The starting design was a 93-residue minibinder set against the edge of a β-sheet in its target, an archaeal protein containing the C-terminal nickel-binding domain of the transcription factor NikR.

Target: MAASITISYERDATKGQISEIQHSFGDIISTFLHAHVDEDYCLEVIVVKGEADTIRKLVDAFRTNEYISQIKVSILKTPKKPST

Starting design: NNPENEVTEEQLNILRRELREFLEANREREKISDEDIREIMALFELILPVIQELGPNKPYRIVIKFGPGKAVIIDILLKKGKVFRKERFARLQ

Modelled complex:
Amino acid sequence: MAASITISYERDATKGQISEIQHSFGDIISTFLHAHVDEDYCLEVIVVKGEADTIRKLVDAFRTNEYISQIKVSILKTPKKPST
Amino acid sequence: NNPENEVTEEQLNILRRELREFLEANREREKISDEDIREIMALFELILPVIQELGPNKPYRIVIKFGPGKAVIIDILLKKGKVFRKERFARLQ
Repeated sequence: MAASITISYERDATKGQISEIQHSFGDIISTFLHAHVDEDYCLEVIVVKGEADTIRKLVDAFRTNEYISQIKVSILKTPKKPST
Repeated sequence: NNPENEVTEEQLNILRRELREFLEANREREKISDEDIREIMALFELILPVIQELGPNKPYRIVIKFGPGKAVIIDILLKKGKVFRKERFARLQ
């Protein structure tokens, strides 16, 4: 299963410990994009590949973090490869 | 959207080309296989639509993992008619 997870948070949200959450799920994180939206907010898009249960646990960890302002989860459809 | 506030396909093609050239130039030093390049480029392709949606005039940092504990980091700033980008390798802890 693959998904993209978009989170936004205030730049000074050190109590959110967002990097610790990402480190805990490092085995499923393939890529991330970090953007400074403005002076005060960061946005990250995290591409994950792994078991649905593990992806759900990462999403839940973000959803329960009080310093994350938004979260959006999009399931990524992998192209079906019929051959070779 | 205002055309001046859009990421163009030409800019995306520059990002694609520059990343591939960076990887090719560092193949032996970083022990990058053909498979690694394909995987890195495929992951980069998943991220480009996000940059297109979020637009120009803001800095992006993309981290793409490959191999054990290694990553390529791409810093990007897109302005009208310009592409600023910097690629480098990093180790992940």

All structures and binding changes described here were computed, not measured in the lab.

The binder's first strand paired with the target's, with backbone hydrogen bonds from R61, V63 and K65 to target H34, F32 and S30, respectively. Binder Y60 and I62 rested on target L33. Alongside, the binder's second helix laid L43, I47, V50, I51 and L54 over a patch formed by target S30, T31, L33, L43 and V45. Each new design was made from the best one so far, the template, and compared with it.

The P3E variant was predicted to perform on par with the starting design. This loop position near the binder's N-terminus made no lasting contact with the target as either proline or glutamate, and the mutation was not kept.

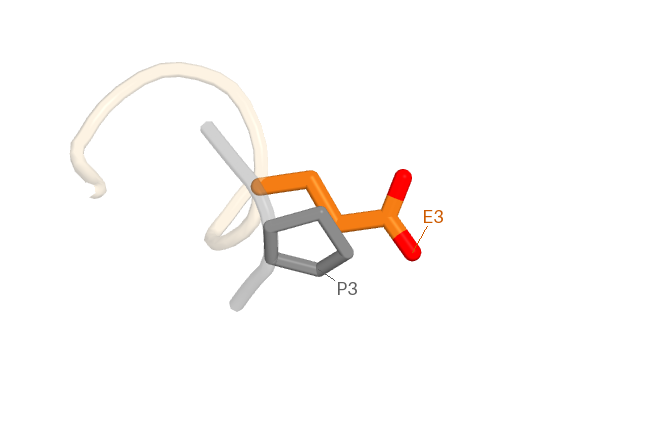
P3E, with the old side chain in gray and the new one in orange; target residues, blue in close-ups, are too distant to appear here. Only one of the repeated predictions is pictured each time, with dashes for its possible hydrogen bonds; only those that persist from model to model count as bonds in the text.

L43M, in the binder's second helix, gave a better predicted interface. Leucine had leaned on target S30, whereas methionine lay against target K49. Its longer, unbranched chain may have reached surface that leucine could not. This design became the template.

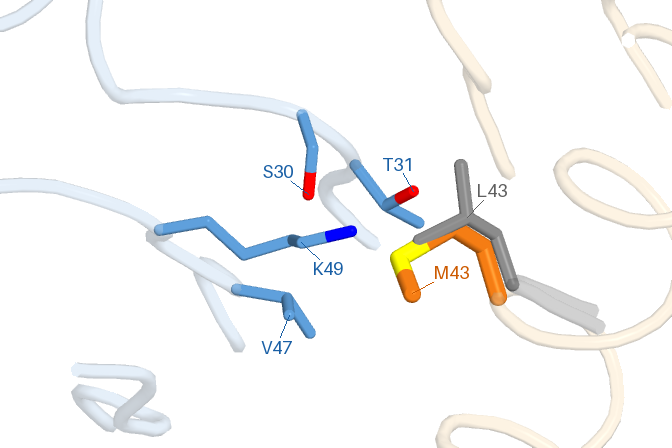
Binder L43M beside target S30, T31, V47 and K49.

L54R, farther along that helix, loosened the modelled hold on the target. Both side chains touched the target's L43, so the contact survived, but a charged arginine was probably a poorer partner for that hydrocarbon side chain. The template kept L54.

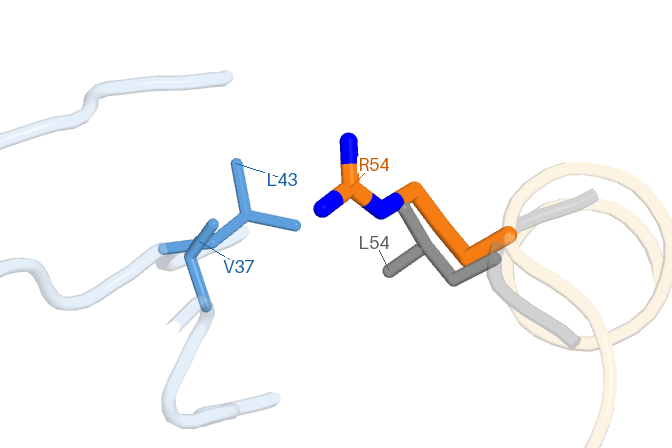
L54R near target V37 and L43.

The M43V variant was predicted to perform far worse than the template. The binder could not be placed reliably, so there were no new contacts to set against methionine's contact with target K49. Valine is short, β-branched and less comfortable in helices, any of which might have contributed.

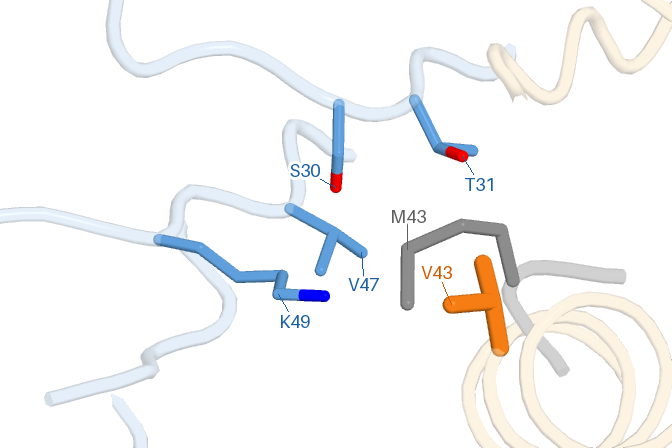
M43V with target S30, T31, V47 and K49.

With M43F, the computed interface was worse than the template's. The ring settled against target S30 and V47 in place of K49. Extra hydrophobic bulk apparently could not substitute for methionine's flexibility.

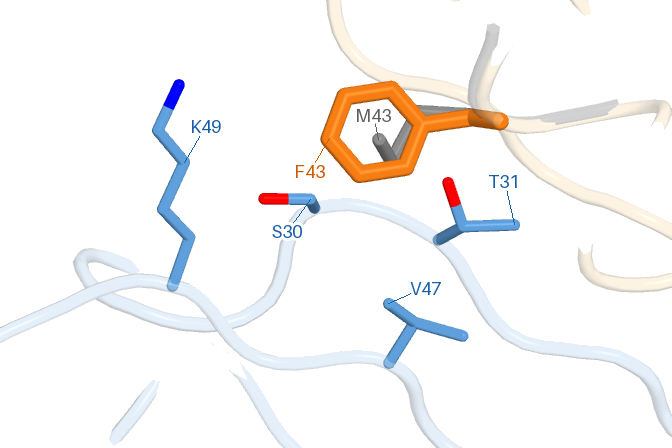
M43F alongside target S30, T31, V47 and K49.

M43T left the predicted grip looser. Threonine met target T31 and gave up K49. Like valine, it branches close to the backbone, which fits the idea that this site preferred a long, pliable side chain. M43 stayed.

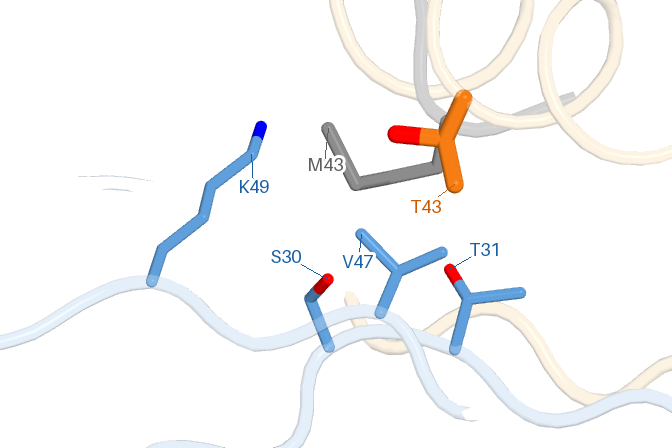
M43T shown with target S30, T31, V47 and K49.

A design combining M43W and V50L in the helix with I62M in the strand was expected to bind worse than the template. Tryptophan traded target K49 for S30 and V47, as phenylalanine had. L50 kept target V45 but lost L33, which V50 touched in the template. M62 stayed on target L33, and binder P59 picked up target H36. The loss could not be pinned on any one mutation, and none was kept.

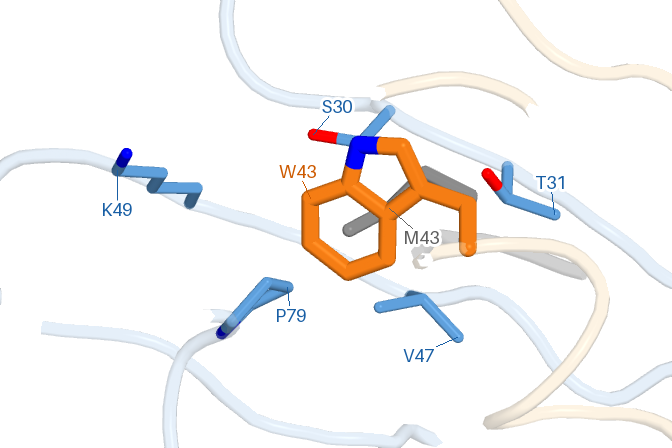
M43W from the triple mutant, with target S30, T31, V47, K49 and P79.

K65P, in the pairing strand, made the predicted interface far worse. Lysine had hydrogen-bonded to the backbones of target G26 and S30, while proline only grazed I29, S30 and T31. Proline has no backbone NH and restricts the chain's shape, so it probably disrupted this end of the pairing. Binder V63 gained a backbone hydrogen bond to target T31, but binder M43 and V50 lost target K49 and L33, respectively.

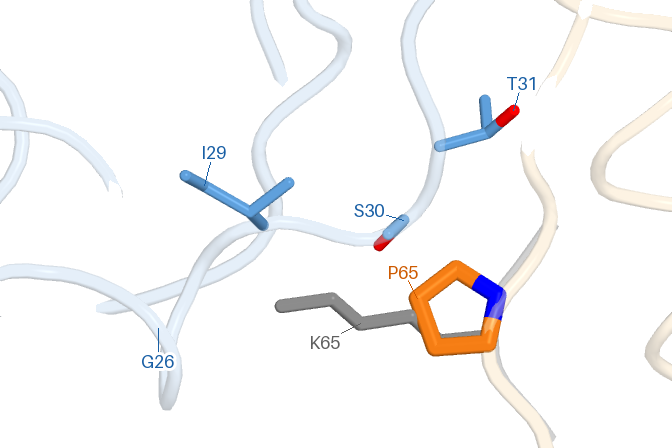
K65P next to target G26, I29, S30 and T31.

L46P left the modelled hold much looser. Leucine had only brushed target V47 and L76, and proline actually sat more firmly against L76. Elsewhere, binder I47 gained target V45, but V50 came off target L33 and K65 lost its bond to target G26. The likely cause was proline distorting the second helix: even a residue with little direct contact can support those around it.

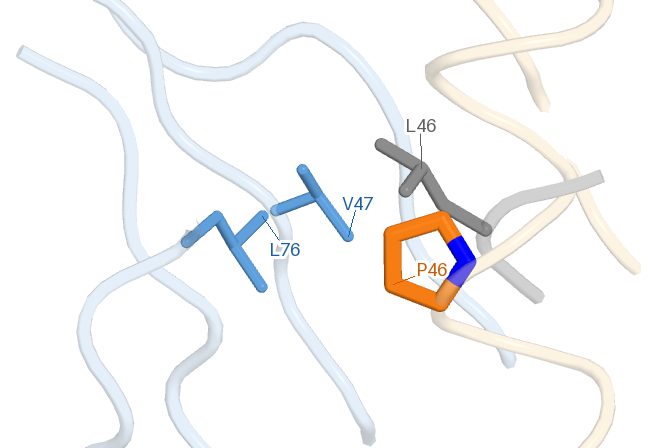
L46P with target V47 and L76.

The R61M variant performed about as well as the template in the predictions. The strand's backbone hydrogen bond to target H34 persisted, as one might expect of a bond that does not use the side chain. Methionine added contact with target F32 to no evident benefit, and R61 was retained.

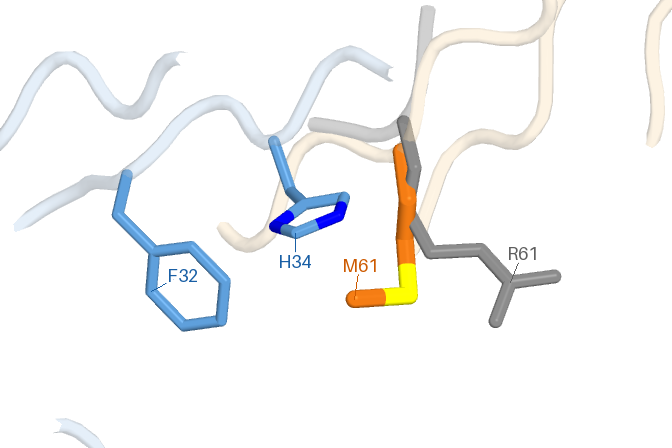
R61M beside target F32 and H34.

For I51W, in the second helix, the computed interface was worse. Tryptophan still touched target L33, binder L46 gained target L76, and binder E53 formed a salt bridge with target K72. However, V50 lost target L33 and K65 lost its bond to target G26. The large ring may have shifted the binder, trading useful contacts for less useful ones.

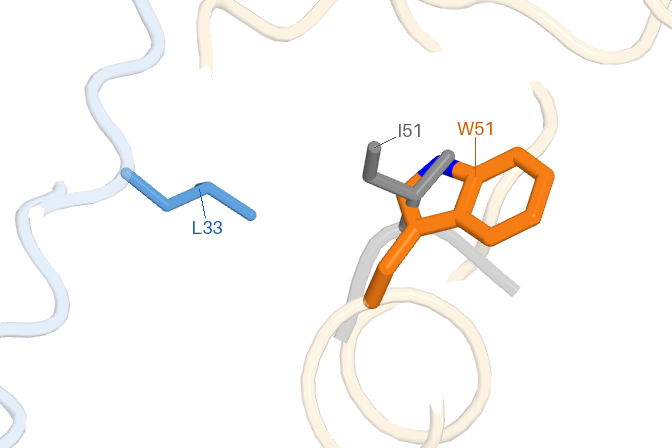
I51W and target L33.

V63L left the predicted hold about as it was. Both residues made the strand's backbone hydrogen bond to target F32 and also rested against that residue. The extra carbon seemed to be tolerated without adding anything, so V63 stayed.

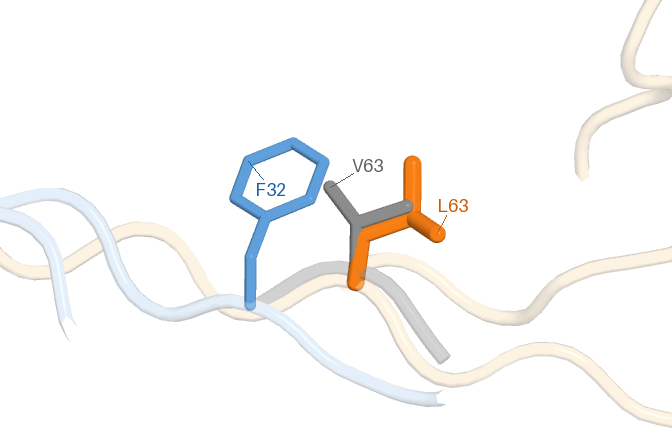
V63L next to target F32.

The I62Y variant was predicted to perform far worse than the template. Isoleucine had touched target L33; tyrosine also reached T31 and F32 and hydrogen-bonded to T31. Meanwhile, helix residues M43, I47 and I51 lost target K49, T31 and L33, respectively. A plausible reading is that the bulky ring on the strand crowded the helix away from the target.

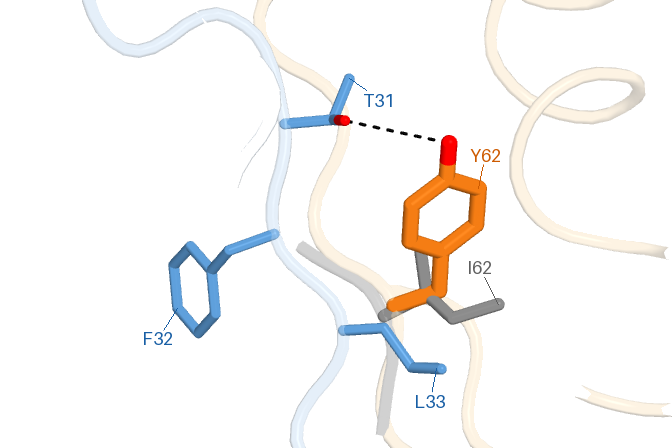
I62Y with target T31, F32 and L33.

I47M, in the second helix, improved the predicted interface. Methionine kept isoleucine's contacts with target T31 and L33 and added F32 and V45. A flexible chain presumably spread across this largely nonpolar patch without displacing its neighbors. The template now carried L43M and I47M.

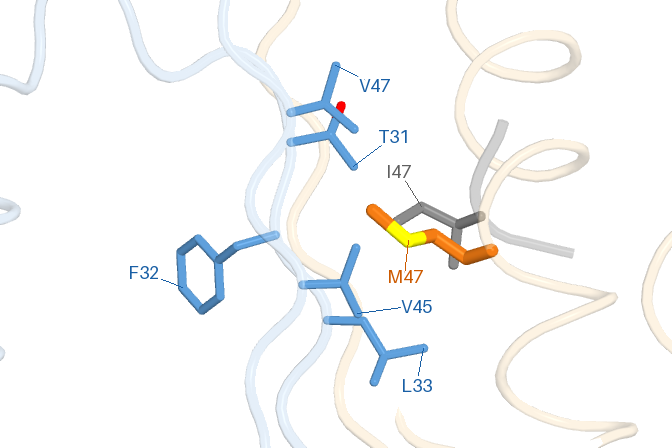
I47M among target T31, F32, L33, V45 and V47.

P3E, M47H and P59L together tightened the modelled hold, and all three entered the template. H47 gave up target V45 but kept T31, F32 and L33 and added a hydrogen bond to T31. In the loop before the strand, P59 had only skimmed target H34, A35 and H36. L59 lay against H36 and made a backbone hydrogen bond with it, plausibly because removing proline freed an NH to extend the pairing. Binder M43 also gained target S30, and V63 a backbone hydrogen bond to target T31. E3 made no steady contact and had been neutral alone, so positions 47 and 59 were the likelier contributors, though neither mutation was tested separately.

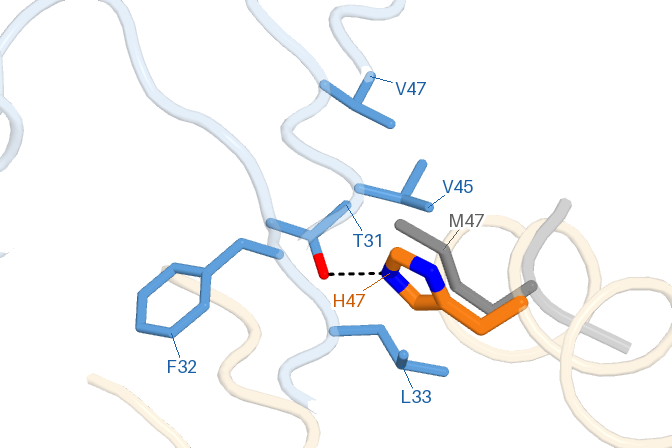
M47H from the triple mutant, with target T31, F32, L33, V45 and V47.

The variant with L59F in the loop and I62V and I64Q in the strand was predicted to perform far worse than the template. The old residues had contacted target H36, L33 and T31, respectively, and the new design had no trustworthy placement. Smaller or more polar side chains may have weakened the strand's packing, but the contacts could not show which mutation was responsible.

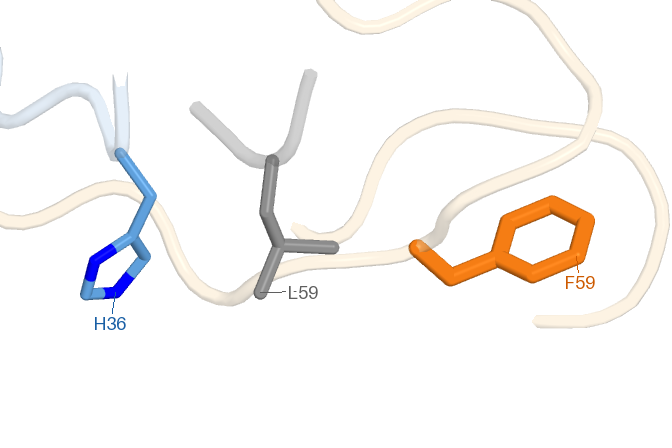
L59F near target H36, with the variant superimposed on the earlier design's pose.

The best design overall therefore carried P3E, L43M, I47H and P59L relative to the start. It was predicted to bind far better than the starting design, with a confidently modelled interface.

Final design: NNEENEVTEEQLNILRRELREFLEANREREKISDEDIREIMAMFELHLPVIQELGPNKLYRIVIKFGPGKAVIIDILLKKGKVFRKERFARLQ

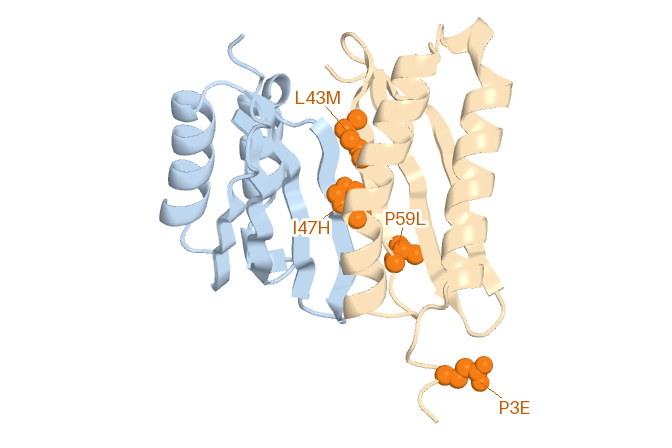
The whole final complex, with the target in pale blue, the binder in pale orange and side chains that differ from the start as orange spheres.

For this target, the predictions favor a binder that pairs along the strand from S30 to H36, using the backbone at binder positions 59, 61, 63 and 65. Side chains at 61 and 63 have some latitude, with methionine and leucine tolerated, respectively. Target L33 is the center of the hydrophobic packing, surrounded by binder H47, V50, I51, Y60 and I62, and isoleucine is preferred to the large aromatics tried at 51 and 62.

On the helix, the predictions favor flexible methionine at 43 and nonpolar leucine at 54. Position 47 does best with a side chain that spans target T31 to L33: methionine or, at least alongside L59, a histidine that also hydrogen-bonds to T31. They argue against proline within the helix or pairing strand, β-branched or aromatic residues at 43, arginine at 54, and added bulk that gains local contacts at the expense of neighboring ones.